# Swapping side chains on a nanobody against a fungal PPPDE protein

The surface this nanobody covers is a patch of beta strands and loops, where aromatic side chains lie among glycines and scattered charges. It belongs to a PPPDE domain-containing protein from the Aspergillaceae.

Target sequence: MPTKAYIAVYIGDPVDFTKYRHTALFFEFPSYSLLMHITGAQGFFEFQKQEDYDPRNSRKLASLIKVDDISDSFTPTSIESIVSTTPIRNGRADRDWNCHNWVGEALNRLIEAGSLEFSKREAAVDKMIDICMEARHEE

Starting nanobody: QVQLQESGGGLVQAGGSLRLSCAASGSDISNLFAGWYRQAPGKQREFVAISKETRTLYAGSVKGRFTISRDNAKNTVYLQMNSLEPEDTAVYYCNVIKGVDDYWGQGTQVTVSA

Nothing here is measured in a lab: every structure and outcome is computed. Each mutant is compared with the parent, meaning the best design so far. Swaps are always in the nanobody, and numbering runs sequentially along each chain, with no antibody scheme.

## Ile50Val + Leu57Val

In the nanobody's CDR2 loop, Ile50 rests on target Gly40 and Phe44, and Leu57 on target Gly43 and Phe44. Bearing both valines, the binder is predicted to bind far less strongly. No reliable pose emerges. Glycines have no side chain to meet a partner halfway, so valine may be too short at one or both positions.

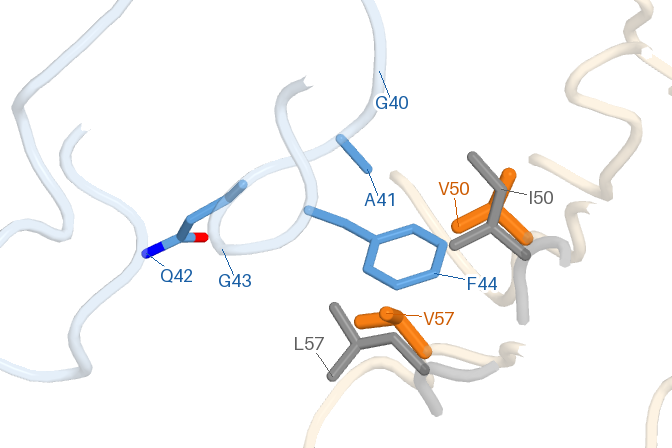
Ile50Val and Leu57Val beside target Gly40 to Phe44, with old side chains gray, new ones orange and target residues blue. These views use one predicted model apiece and draw its polar contacts as dashes; the discussion ignores those that don't recur across predictions.

## Ser51Ile + Arg55Val + Thr56Leu

Also in CDR2, Ser51 and Thr56 only graze target Phe44, while Arg55 lies against it and forms a salt bridge with target Glu46. With these swaps in place, modelled binding is far worse than the parent's. The complex is too uncertain to read. Losing the salt bridge is a plausible cause, though the other swaps may contribute.

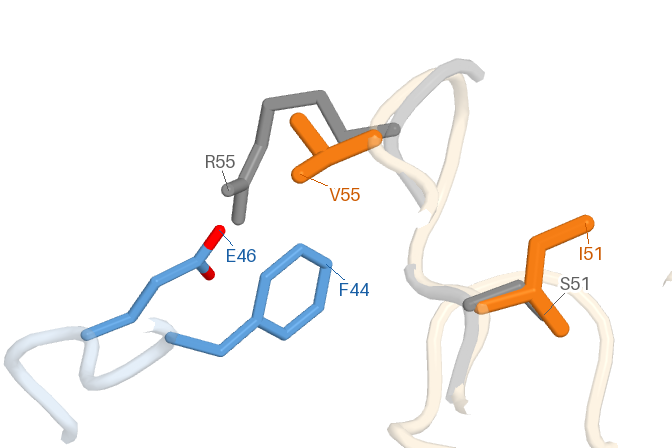
Arg55Val and Ser51Ile near target Phe44 and Glu46, laid onto the parent's pose.

## Phe33Tyr + Lys52His

Phe33, in CDR1, nestles against target Thr39, Gly40, Phe44 and Glu46. Lys52, in CDR2, touches that Phe44 and pairs with Glu46. Try both swaps, and predicted binding drops sharply, with no dependable placement. Tyrosine's hydroxyl may not fit, and the shorter, mostly neutral histidine probably cannot replace lysine's salt bridge.

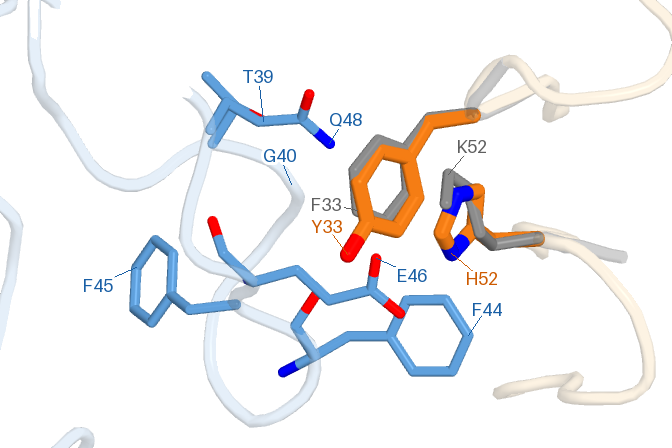
Phe33Tyr and Lys52His near target Thr39, Phe44 and Glu46, overlaid on the parent's pose.

## Lys52Ile + Val100Arg

Lys52 offers its charge to target Glu46, while Val100, in CDR3, sits on target Tyr10 and His37. Bearing these swaps, the binder is expected to hold the target far more weakly. Its position becomes uncertain. Isoleucine cannot form a salt bridge, and arginine brings bulk and charge to a small hydrophobic contact; either could be responsible.

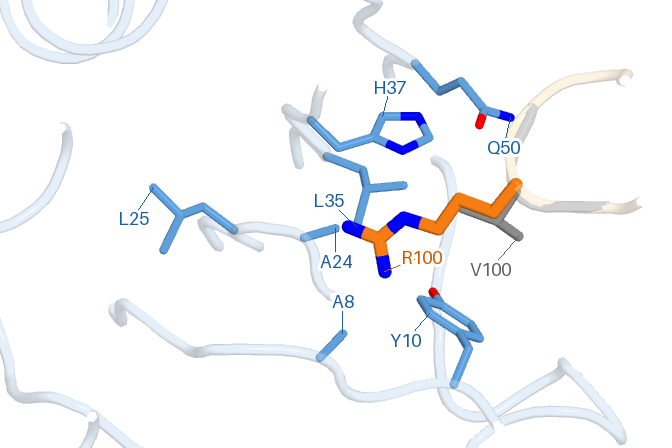
Val100Arg near target Tyr10, Leu35 and His37, laid onto the parent's pose.

## Phe33Tyr + Thr56Pro

Phe33 lies against the target's Gly40 loop, and Thr56 just brushes target Phe44. With tyrosine and proline in place, predicted engagement is much poorer, and no convincing complex forms. Both mutants containing Phe33Tyr fare badly, which casts suspicion on it, but proline could also distort the CDR2 backbone.

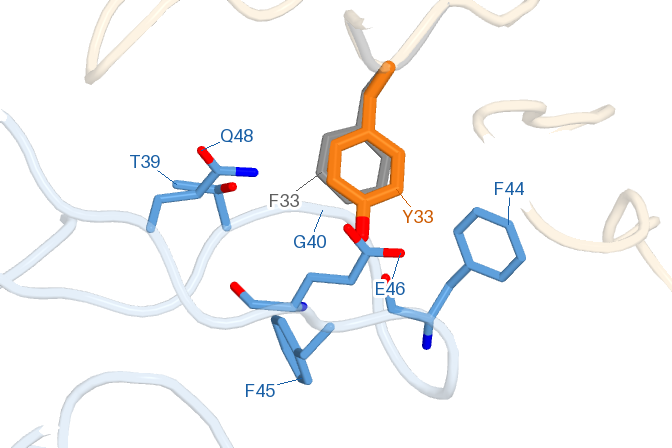
Phe33Tyr near target Thr39, Gly40 and Phe44, overlaid on the parent's pose.

## Phe33Ala + Val100Met

These swaps alter separate hydrophobic contacts: Phe33 around target Phe44, and Val100 on target Tyr10 and His37. Modelled binding falls steeply, leaving no trustworthy pose. Removing the ring probably leaves a gap, so the result says little about methionine on its own.

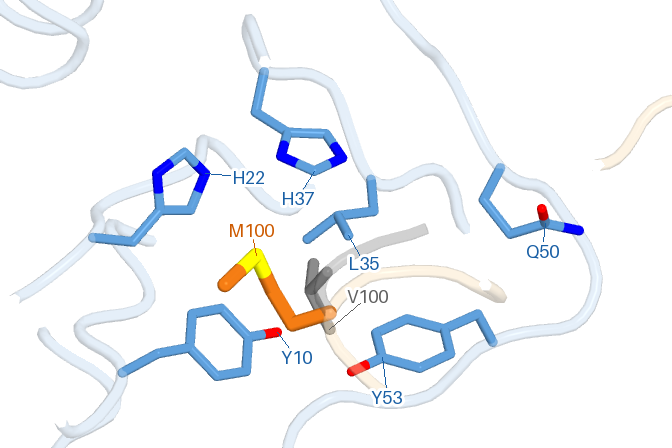
Val100Met near target Tyr10, Leu35 and His37.

## Leu57Asp

Leu57 covers target Gly43 and Phe44. Bearing aspartate there, the binder is predicted to bind less strongly. Asp57 still touches target Phe44 but no longer reaches Gly43, while binder Lys52 gains packing against target Glu46. A short, charged side chain seems a poor cover for this nonpolar spot, consistent with the earlier valine mutant.

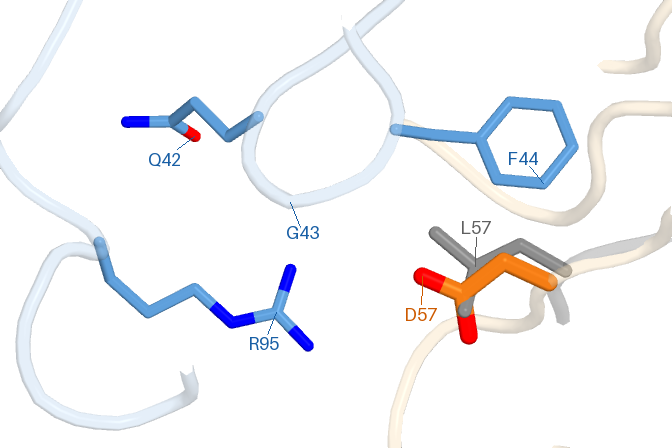
Leu57Asp beside target Gln42, Gly43 and Phe44.

## Thr56Ser + Gly99Tyr + Asp102Glu

Thr56 skims target Phe44. In CDR3, Gly99 lightly touches target His37, Thr39 and Gln50, and Asp102 sits near the like-charged target Asp13. With all three swaps in place, computed binding is far worse. No pose is credible. Tyrosine may be too large for glycine's space, and glutamate keeps the negative charge, but these effects cannot be separated.

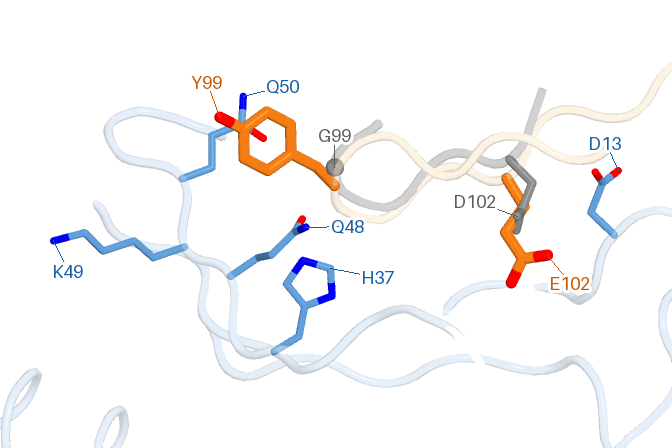
Gly99Tyr and Asp102Glu with target Asp13, His37 and Gln50.

## Phe33Trp

Phe33's ring meets target Thr39, Gly40, Phe44 and Glu46. Try tryptophan alone, and predicted binding plunges, with no settled pose. Being aromatic is apparently not enough: the site seems to suit phenylalanine's particular size and shape, which would also fit the tyrosine and alanine mutants.

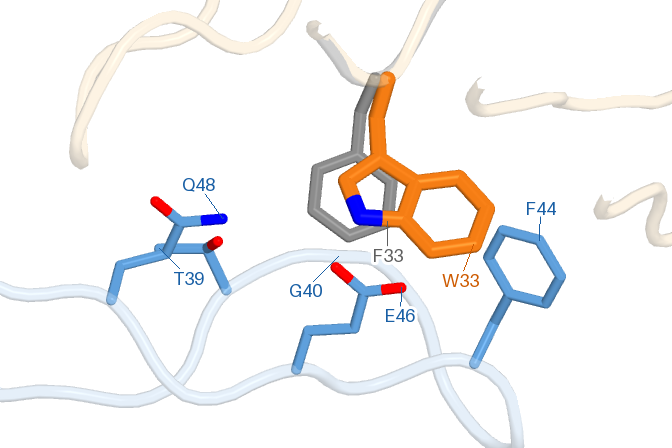
Phe33Trp near target Thr39, Gly40, Phe44 and Glu46, laid onto the parent's pose.

## Asp102Asn

Asp102 holds its negative charge close to target Asp13. Bearing asparagine instead, the binder is predicted to bind more strongly. Asn102 settles against target Asp13, and the nanobody's framework Trp104 gains a hydrogen bond to the same residue. Asparagine is nearly aspartate's shape without its charge, so relief of repulsion is the likely reason. This mutant becomes the parent.

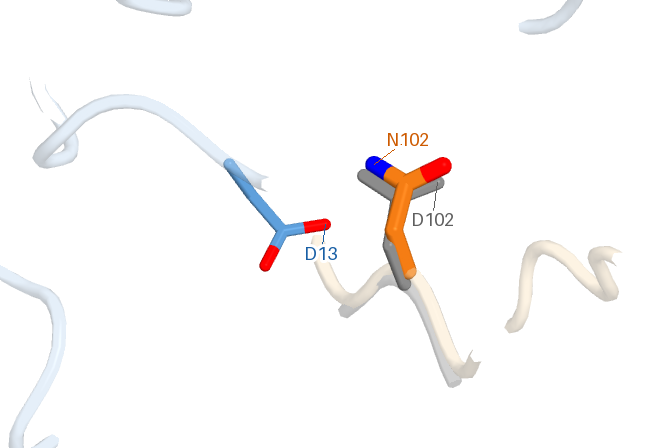
Asp102Asn beside target Asp13.

## Phe33Lys + Lys52Arg + Asp101Ser

Phe33 and Lys52 both contact target Phe44 and Glu46, and Asp101, in CDR3, forms a salt bridge with target Lys60. With these swaps in place, modelled engagement is far worse than the parent's, and the pose is unresolved. Arginine preserves the charge at 52, so the missing ring and the missing acid are likelier culprits.

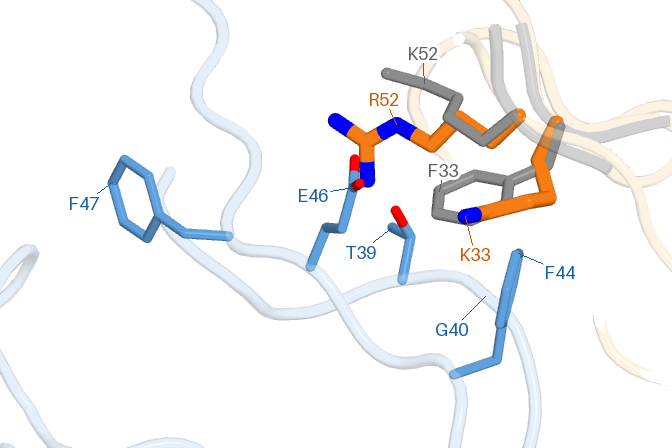
Phe33Lys and Lys52Arg near target Thr39, Phe44 and Glu46, overlaid on the parent's pose.

## Thr54Gly + Thr56Ser + Asn102His

Thr54, in CDR2, makes no steady target contact, Thr56 grazes target Phe44, and Asn102 leans on target Asp13. Try all three swaps, and predicted binding rises. Gly54 stays clear of the target, Ser56 still grazes it, and His102 lightly touches target Asp13 and Lys60.

Elsewhere, binder Arg45 gains a backbone hydrogen bond to target Tyr20, Ile50 reaches target Ala41, and Leu57 picks up target Gly43, while Lys52 leaves target Phe44. The nanobody may be seating a little differently, but no single swap can take the credit. All three carry forward.

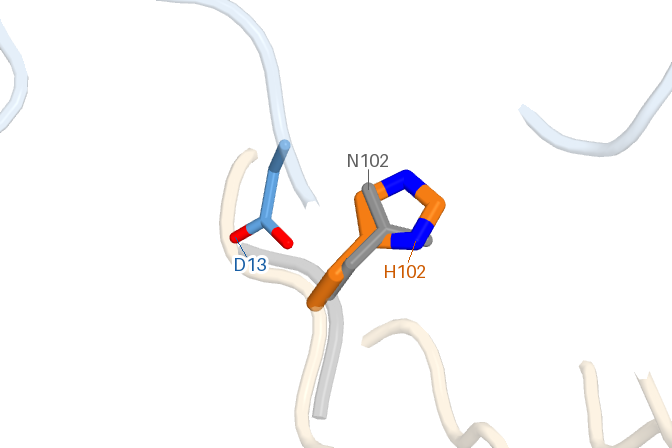
Asn102His beside target Asp13.

## Phe33Gln

Phe33 still fills its place among target Thr39, Gly40, Phe44 and Glu46. Bearing glutamine there, the binder is expected to bind far less strongly, and it finds no reliable pose. A flexible, polar side chain probably cannot reproduce the packing of a flat, nonpolar ring.

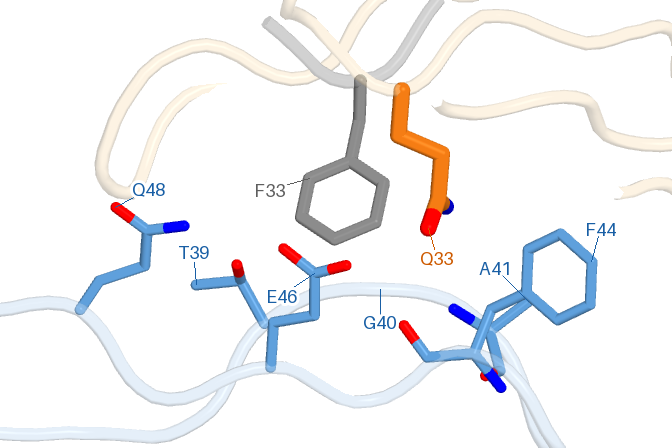
Phe33Gln near target Thr39, Gly40, Phe44 and Glu46.

## Ile50Leu + Asp101Val

Ile50 now spans target Gly40, Ala41 and Phe44, and Asp101 pairs with target Lys60. With leucine and valine in place, predicted engagement is much worse. Leu50 loses target Ala41, and Val101 makes no steady contact. Binder Leu57 also slips off target Gly43, although Lys52 regains target Phe44. The broken salt bridge, the altered packing or both could explain the drop.

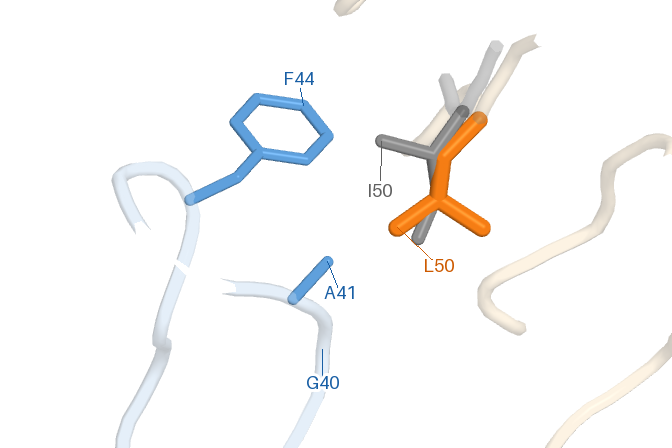
Ile50Leu against target Gly40, Ala41 and Phe44.

## Glu53Asp + Tyr58Asp

Neither Glu53 nor Tyr58, both in CDR2, touches the target consistently. Try aspartate at both, and binding rises, according to the model. Asp58 remains out of contact, and Asp53 ends up near target Glu46, a like-charge pairing that would normally be unfavorable. The contacts do not explain the gain. This mutant becomes the parent.

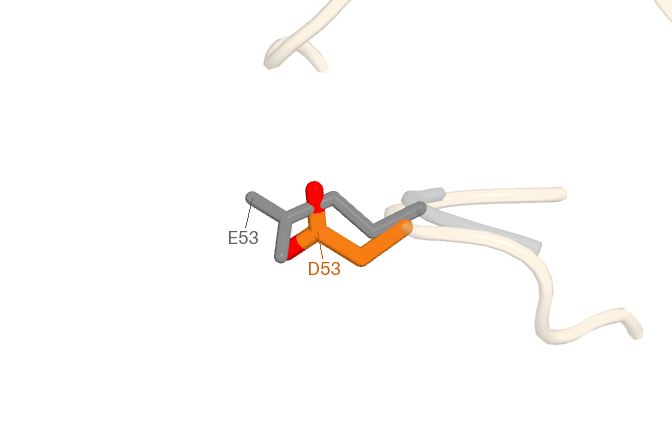
Glu53Asp, with no target residue close enough to be drawn.

## Lys52Pro + Ile97Thr

Lys52 lies along target Glu46 and forms a salt bridge with it, while Ile97, in CDR3, rests on target Gly40. Bearing these swaps, the binder is predicted to bind far less strongly. No dependable complex results. Proline removes the charge and constrains the backbone, and threonine shrinks a hydrophobic contact, so either may be costly.

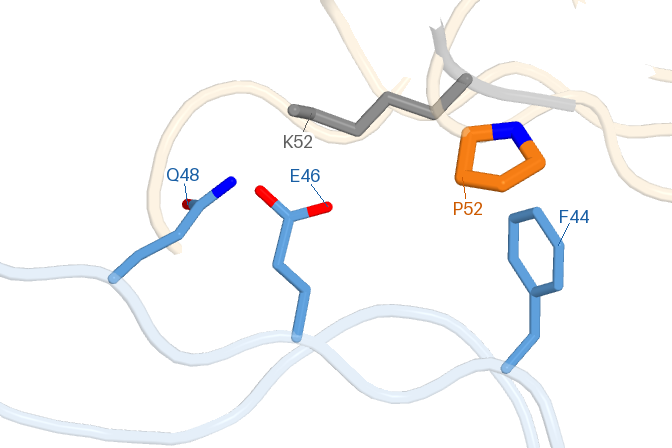
Lys52Pro near target Phe44, Glu46 and Gln48, laid onto the parent's pose.

## The final design

The best design carries Glu53Asp + Thr54Gly + Thr56Ser + Tyr58Asp + Asp102His. Its modelled interface is confident, and its predicted binding is far better than the starting nanobody's.

Final sequence: QVQLQESGGGLVQAGGSLRLSCAASGSDISNLFAGWYRQAPGKQREFVAISKDGRSLDAGSVKGRFTISRDNAKNTVYLQMNSLEPEDTAVYYCNVIKGVDHYWGQGTQVTVSA

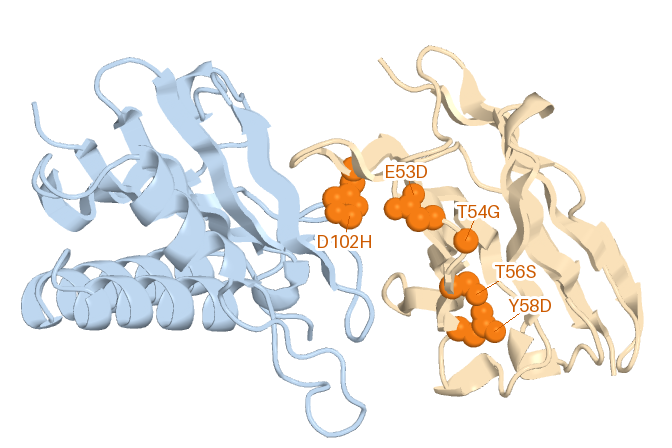
The final complex, with the target pale blue, the binder pale orange and side chains that differ from the start as orange spheres.

## What this target wants

The predictions favor close-fitting hydrophobic cover for the target's loop from Gly40 to Phe44, supplied by binder Phe33, Ile50, Leu57 and Ile97. Phe33 has the clearest case: every replacement fares badly, including tryptophan and glutamine on their own. Leu57 is also preferred to aspartate. Evidence for Ile50 and Ile97, and for Val100 on target Tyr10 and His37, comes only from combined swaps.

Around that core, the predictions favor complementary charges: binder Lys52 and Arg55 facing target Glu46, and Asp101 within reach of target Lys60, though none is tested alone and the last pairing is not a steady contact in the final model. Near target Asp13, they favor a neutral polar residue at binder position 102, such as asparagine or histidine. The framework contributes too, with Trp104 on target Asp13 and Pro14, Arg45 on target Pro14 and Tyr20, and Gln44 hydrogen-bonding to target Lys19 and Glu138.

The changes to avoid, by these predictions, are resizing the core side chains, making them polar, removing the salt bridges or putting an acid at 102. The room for change appears to lie at the edges, at 102 and at CDR2 positions 53, 54, 56 and 58.